Target: DUF5675 domain-containing protein from Cyclobacteriaceae, MILQLFRKYRPEKTVGFLMAEGKLITKTIEQTRIFPTPCIKEGKYEVLLKYNERRGWYLQIDNEPPDKYTIAPLDKGKYVPLLGIAPVLHWDRDVKFSKLATFKVLEALEKVFASGDRVWLEITEGDQDFLEDD
Starting nanobody, numbered sequentially along the chain: QVQLVESGGGLVQAGGSLRLSCAASGYTSSIDSIGWFRQAPGKEREGVAAMILELDIKLYADSVKGRFTISRDKGKNTVYLQMDSLKPEDTATYYCAALLFSSPTFQYDQWGQGTQVTVSS

The two are predicted to dock like this:
């Protein structure tokens, strides 16, 4: 299965659309490209389902070097993730629903992981309109 | 508050089966997910399987796929782990834990006491 992340680099954060098989799963937020620990570089990465006690269940983005980039909810009180990709319902409001948005990602991947099939994430800059209607 | 009680552990021969139960009580409407975890002596605790209850999403560690099945009893606050084709490497203390919807992350907040599973060769 191939997930596609189409993203745009805003001054304060990176915003995106996470797609699977031509269907929107969620919107996403990432760190800026210019931050000392920036958003992950564009490319193609394997996505792995992992667990540890500090994060719980999470989606690891397998990159080199192994920098532990993830697809995971925003931490409490945060508006931009330090590392990785945070699923969200809206880029500029309601960021507190990042856990619910992340459940939607897991729902889309459940059967693929259960079958033992591999999940890939392709990250590219998108030319789409990245404006939210208020 | 939420309380969790595991049961169904024991001694079994390799290739055998066990069914673990996790009974939740208290404010159970606050639970987003029930997960199964295990810890062998000298090792870190690891996730085995989890269920996101409202969406019926089931997650499994790679080491147990095709052998273990997580399920729940509809109308009851009990989650099960059916463990088939057991291996000596599955020997551990098994815990269930709850993820509350008030938690902003996937870190599980409420833990049971654990039940021992021992698989002999």
Every structure and every outcome on this page was computed; none of it comes from a binding experiment.

The first mutant was Ile57Ser/Phe101Gly. Ile57, in CDR2, lay against the target's Glu107 and Glu110. Phe101, in CDR3, hydrogen-bonded to the target's Lys99 through its backbone, while its large side chain had no listed contact. As far as binding the target goes, Ile57Ser/Phe101Gly was predicted to be beneficial, so both mutations were carried forward. Ser57 still rested on Glu107, and Gly101 kept the backbone hydrogen bond to Lys99. Nearby in CDR2, Ile52 now also reached the target's Leu106, and Leu55 reached Glu107. A small polar side chain probably suits the acidic Glu107/Glu110 edge better than a greasy one, but the mutations were made together, so the gain can't be assigned to either.

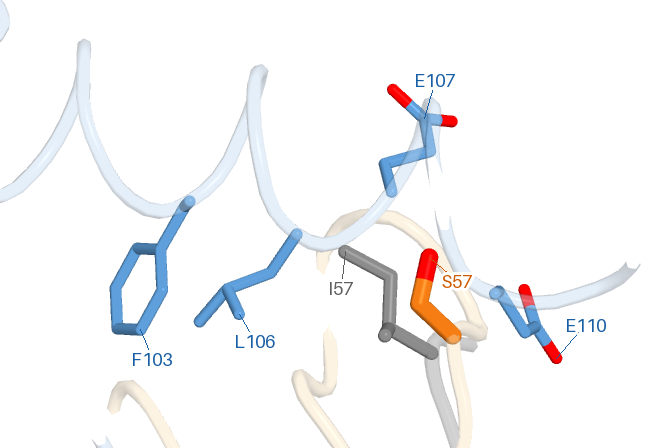
Close-up of Ile57Ser, with the old side chain in gray, the new one in orange and the target's Phe103, Leu106, Glu107 and Glu110 in blue. Here and below, any dashes link polar atoms that lie close in one sampled model; a bond that most other predictions lack is treated as absent in the text.

Next came Thr105Gly, in CDR3. Thr105 made only slight contact with the target's Leu74 and Lys99. For the binder in complex with the target, Thr105Gly was computed to be an affinity-reducing change, and it was dropped. Gly105 did gain a backbone hydrogen bond to Lys99, but two contacts elsewhere disappeared: the salt bridge between the binder's Asp32 and Lys99, and the packing of the binder's Pro104 against the target's Lys76. Losing the salt bridge probably cost more than the new hydrogen bond returned.

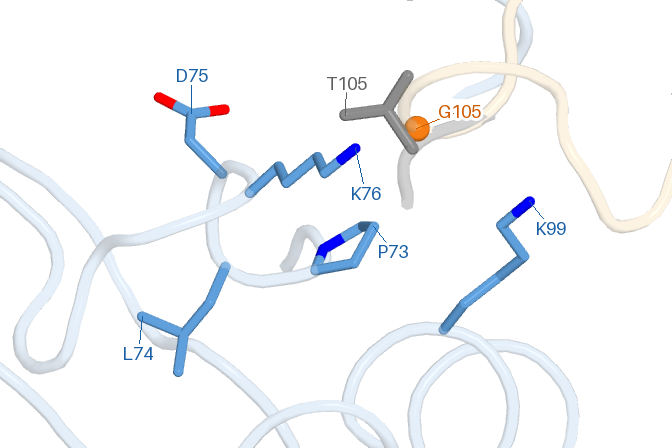
Close-up of Thr105Gly with the target's Pro73, Leu74, Asp75, Lys76 and Lys99.

Gln107Trp was tried near the end of CDR3. In the best design so far, Gln107 lay lightly along a short stretch of the target, Glu53, Arg54 and Arg55. Once Gln107Trp was made, the interaction with the target was expected to be severely undermined, and Gln107 stayed. The model did not settle on a reliable placement for the mutant, so there are no new contacts to interpret. Tryptophan is much larger than glutamine and lacks its amide, and the likeliest problem is that it does not fit where the smaller polar side chain did.

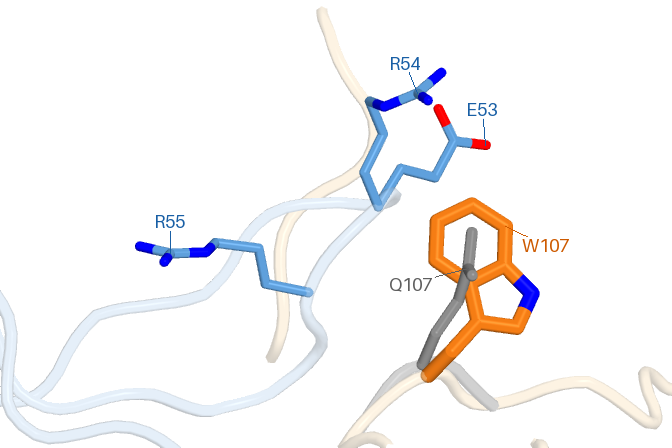
Close-up of Gln107Trp with the target's Glu53, Arg54 and Arg55.

Leu100Tyr changed another CDR3 residue. Leu100 hydrogen-bonded to the target's Lys99 through its backbone, and its side chain had no listed contact with the target. Relative to the best design so far, Leu100Tyr was predicted to weaken the association with the target by a wide margin, so it was not kept. Again the complex could not be placed with confidence. The contacts don't explain the size of the drop, since the one listed interaction came from the backbone, which a tyrosine also has.

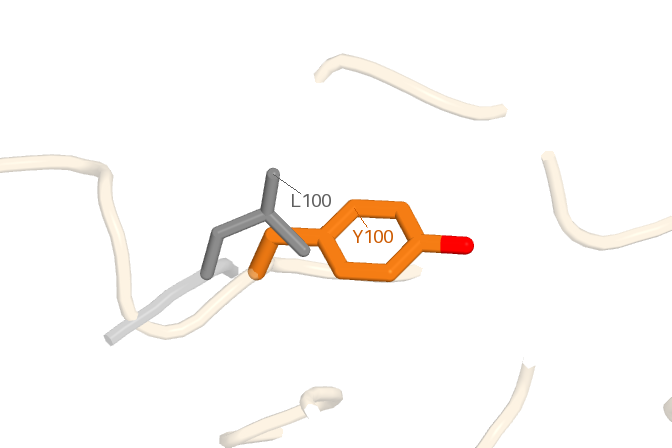
Close-up of Leu100Tyr, where no target residue is close enough to be drawn.

Asp32Arg moved to CDR1. Asp32 formed a salt bridge with the target's Lys99 and also lay against the target's Phe103. Asp32Arg was predicted to weaken binding to the target drastically, and Asp32 was retained. No trustworthy arrangement of the mutant came out of the modelling. Charge offers a simple explanation: arginine is positive, like Lys99, so an attraction was probably replaced by a repulsion.

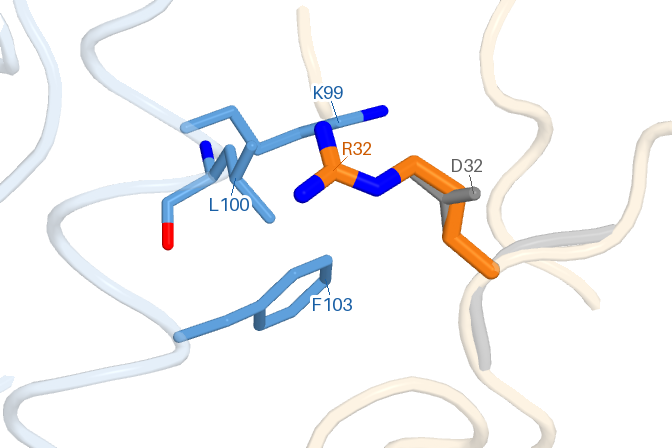
Close-up of Asp32Arg, laid onto the earlier design's pose, with the target's Lys99, Leu100 and Phe103.

Ser103Asn came next, again in CDR3. Ser103 hydrogen-bonded to the target's Lys99 through its backbone. As far as binding the target goes, Ser103Asn was computed to be beneficial, and it joined Ser57 and Gly101 in the best design so far. Asn103 made the same backbone hydrogen bond to Lys99, with no new contact listed for its longer, polar side chain. The contacts therefore don't show where the improvement came from.

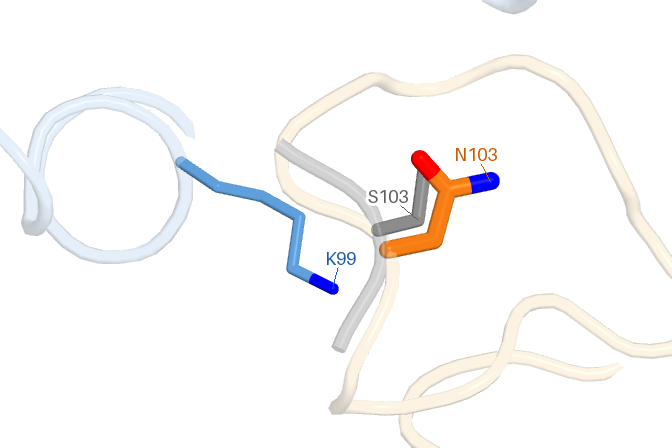
Close-up of Ser103Asn with the target's Lys99.

The Ile52Trp/Leu59Trp mutant put two tryptophans into the CDR2 region. Ile52 was packed against the target's Phe103 and Leu106, and Leu59 against Leu49, Trp57 and Leu106. For the binder in complex with the target, Ile52Trp/Leu59Trp was predicted to be a strongly affinity-reducing change, and neither mutation was kept. The modelled complex lost its well-defined placement. Both original side chains were already in contact with a greasy surface, so the added bulk probably had no room. This mutant alone does not say which tryptophan did the harm.

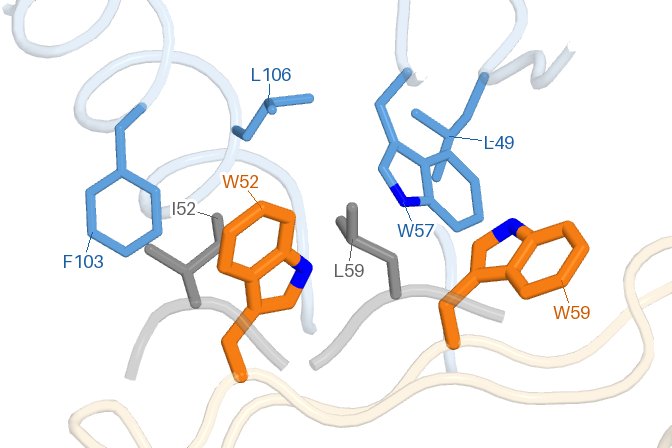
Close-up of Leu59Trp and Ile52Trp with the target's Leu49, Trp57, Phe103 and Leu106.

Phe106Met changed the CDR3 residue with the most neighbors on the target. Phe106 touched Gly56, Trp57, Pro73, Lys99, Thr102, Phe103 and Leu106. Once Phe106Met was made, the interaction with the target was expected to be strengthened, and Met106 was carried forward. Met106 itself touched fewer residues, keeping Pro73, Lys99 and Phe103. Around it, the binder's Arg45 now lay against the target's Glu53 and the binder's Leu99 against Phe103, while Gln107 lost its hydrogen bond to the backbone of Arg54 and its packing on that residue. The number of contacts doesn't account for the gain; one possibility is that the slimmer, more flexible methionine let its neighbors settle better.

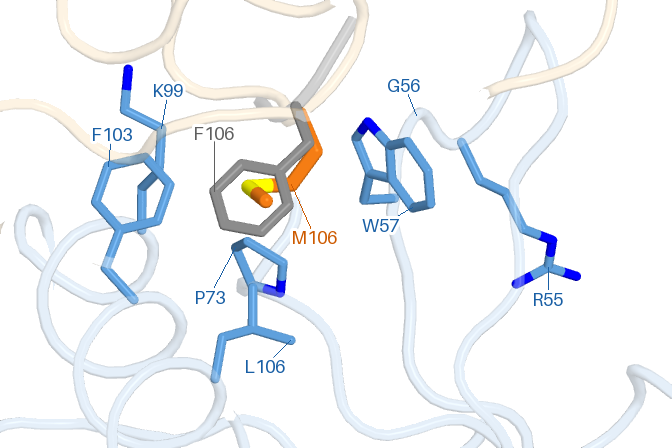
Close-up of Phe106Met with the target's Arg55, Gly56, Trp57, Pro73, Lys99, Phe103 and Leu106.

Ala50Leu/Asp56Val changed two CDR2 positions. Ala50 sat against the target's Trp57, and Asp56 only grazed the target's Glu110. Relative to the best design so far, Ala50Leu/Asp56Val was predicted to leave the association with the target essentially unaltered, and the two mutations were not carried forward. Leu50 still sat against Trp57, and Val56 still only grazed Glu110. The binder's Phe37 and Met106 both gained contact with Trp57, and Met106 also reached Gly56, whereas Leu59 lost its contact with Trp57. These gains and losses around the same tryptophan may simply have offset one another.

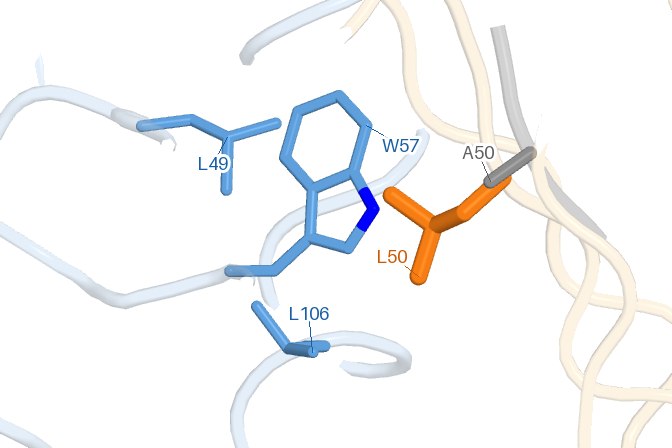
Close-up of Ala50Leu with the target's Leu49, Trp57 and Leu106.

Thr105Gly was then tried again, this time with Asn103 and Met106 in place. Thr105 now had only a marginal contact with the target's Lys99. Thr105Gly was predicted to leave binding to the target about unchanged, and Thr105 stayed. Gly105 made the same marginal contact, and the side chain of Gln107 moved its hydrogen bond from the backbone of the target's Glu53 to that of Arg54. Unlike in the earlier attempt, the Asp32 salt bridge was not lost, which probably explains why the mutation cost so little here.

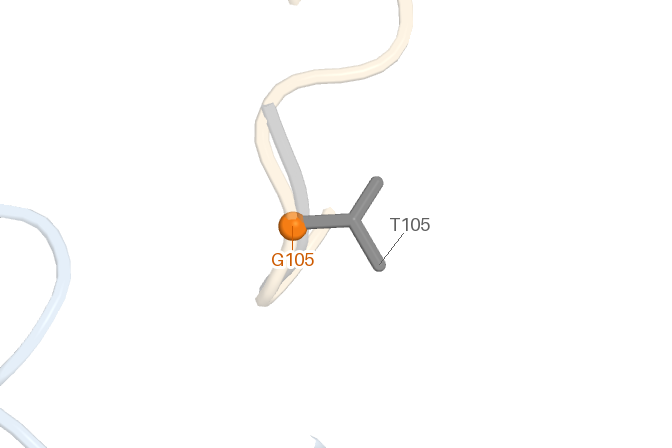
Close-up of Thr105Gly in the later design, where no target residue is close enough to be drawn.

Leu99Phe tested the start of the CDR3 contact region. The binder's Leu99 lay against the target's Phe103. As far as binding the target goes, Leu99Phe was predicted to be highly detrimental, so leucine was kept. The model gave no dependable position for the mutant. Phenylalanine is also hydrophobic, so greasiness was not what changed; its larger, rigid ring was probably hard to accommodate.

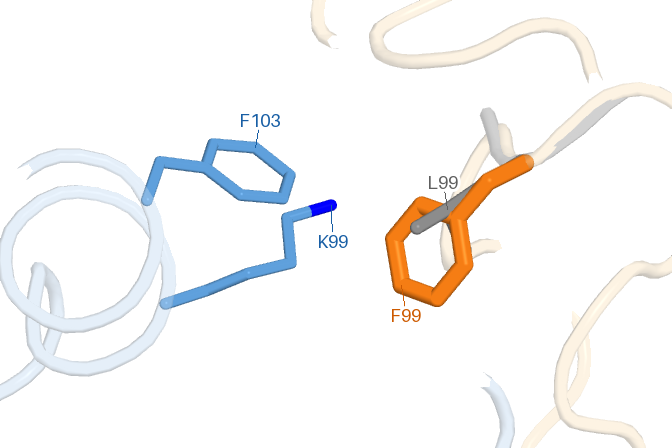
Close-up of Leu99Phe, laid onto the earlier design's pose, with the target's Lys99 and Phe103.

Gly101Asn/Tyr108Asp was another double mutant in CDR3. Gly101 had little more than a passing contact with the target's Lys99, while Tyr108 packed against the target's Trp57. For the binder in complex with the target, Gly101Asn/Tyr108Asp was computed to be a severely affinity-reducing change, and both original residues stayed. With the modelled placement unreliable, no replacement contacts could be read. Aspartate is small and charged and can't replace tyrosine's aromatic packing on Trp57, which is a plausible cause, but the share due to Gly101Asn is unknown.

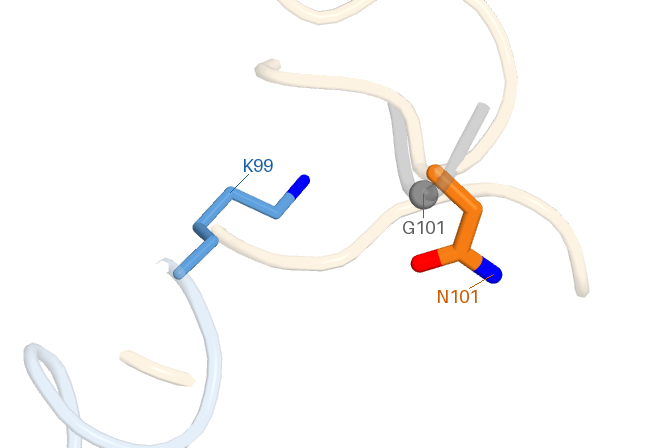
Close-up of Gly101Asn, laid onto the earlier design's pose, with the target's Lys99.

The Ser57Gln/Tyr108Asn mutant returned to position 57 and changed Tyr108 again. Ser57 lay against the target's Glu107 and hydrogen-bonded to Glu110, and Tyr108 was packed against Trp57. Once Ser57Gln/Tyr108Asn was made, the interaction with the target was expected to be heavily undermined, and neither mutation was kept. The prediction once more lacked a believable pose. Asparagine, like aspartate, has no aromatic ring to set against Trp57, which may be part of the reason; whether the longer glutamine also hurt can't be separated out.

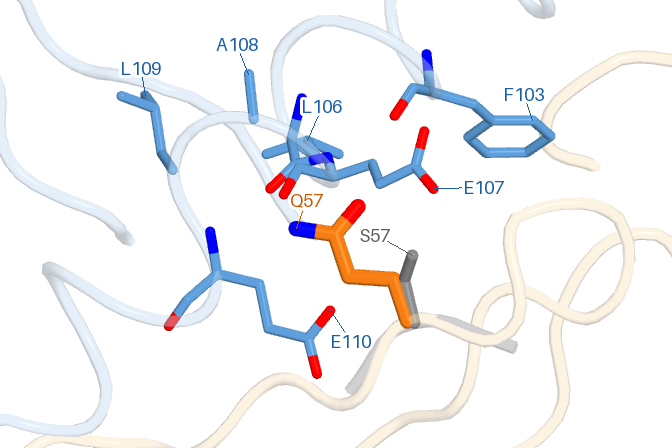
Close-up of Ser57Gln, laid onto the earlier design's pose, with the target's Phe103, Leu106, Glu107, Ala108, Leu109 and Glu110.

Ile52Tyr changed Ile52 on its own. Ile52 was in contact with the target's Phe103 and Leu106. Relative to the best design so far, Ile52Tyr was predicted to weaken the association with the target greatly, and isoleucine was retained. The mutant could not be docked convincingly in the model. Tyrosine is bulkier than isoleucine and brings a polar hydroxyl to a hydrophobic spot, so size, polarity or both probably worked against it.

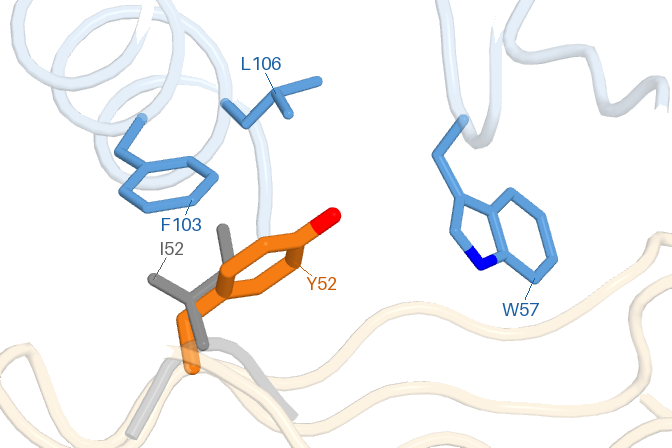
Close-up of Ile52Tyr with the target's Trp57, Phe103 and Leu106.

Ser57Pro tested position 57 alone. Ser57 touched the target's Glu107 and hydrogen-bonded to Glu110. Ser57Pro was predicted to weaken binding to the target very substantially, and Ser57 remained. Here the contacts could still be read: Pro57 lay against both Glu107 and Glu110, and Gln107 switched its hydrogen bond from the backbone of Glu53 to that of Arg54, also packing on Arg54. Proline has no hydroxyl, so the hydrogen bond to Glu110 was gone, and that is the likeliest reason for the drop.

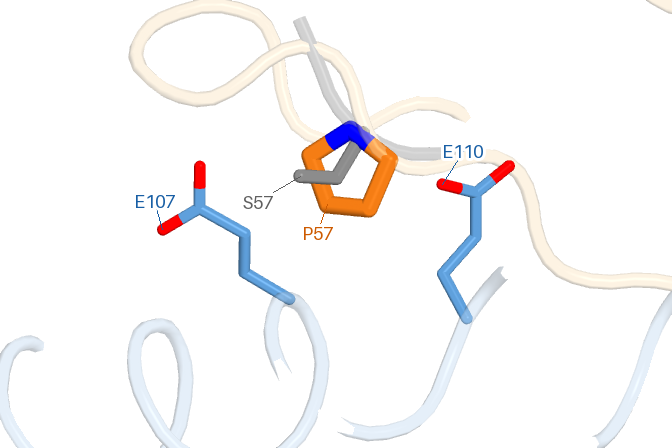
Close-up of Ser57Pro with the target's Glu107 and Glu110.

The overall best design was therefore the one carrying Ile57Ser, Phe101Gly, Ser103Asn and Phe106Met. It was predicted to bind far better than the starting nanobody.

Final design: QVQLVESGGGLVQAGGSLRLSCAASGYTSSIDSIGWFRQAPGKEREGVAAMILELDSKLYADSVKGRFTISRDKGKNTVYLQMDSLKPEDTATYYCAALLGSNPTMQYDQWGQGTQVTVSS

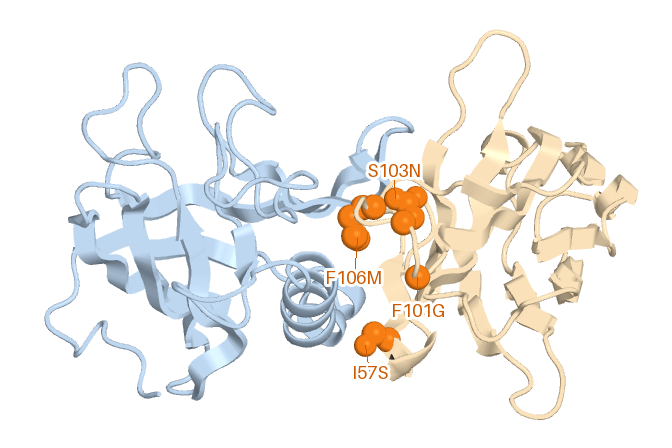
The whole final complex, with the target in pale blue, the binder in pale orange and the side chains that differ from the start shown as orange spheres.

The predictions favor a binder built around the target's Lys99. Position 32 should be acidic: aspartate made a salt bridge there, and arginine was strongly disfavored. The backbones of Leu100 and Asn103 also hydrogen-bonded to Lys99, so the shape of this part of CDR3 probably matters. Leu100 did not tolerate tyrosine, while asparagine was preferred to serine at 103.

The greasy surface formed by the target's Leu49, Trp57, Phe103 and Leu106 favored hydrophobic side chains of modest size. Isoleucine at 52 and leucine at 99 were each much preferred to the larger aromatics tried alone. Leucine at 59 looks similar, though its tryptophan was tested only alongside another. At 106, slim methionine was favored over phenylalanine. Position 108 is different: its tyrosine packed on Trp57, and both mutants that replaced it with a small polar or charged residue fared badly, though each carried a second mutation.

Facing the target's Glu107 and Glu110, position 57 favored a small side chain that can hydrogen-bond. Serine did well, proline was poor, and glutamine remains uncertain because it was tested only in a pair. Gln107 is best left as a side chain that can hydrogen-bond to the backbone of Glu53 or Arg54; tryptophan was strongly disfavored. Arg45, opposite Glu53, was never varied, but its salt bridge is a good reason to keep it.

Positions 50, 56 and 105 seem more forgiving, although Thr105Gly was harmful in the earlier design. The main things to avoid are positive charge facing Lys99, extra bulk against the greasy surface, and the loss of the hydrogen bond to Glu110.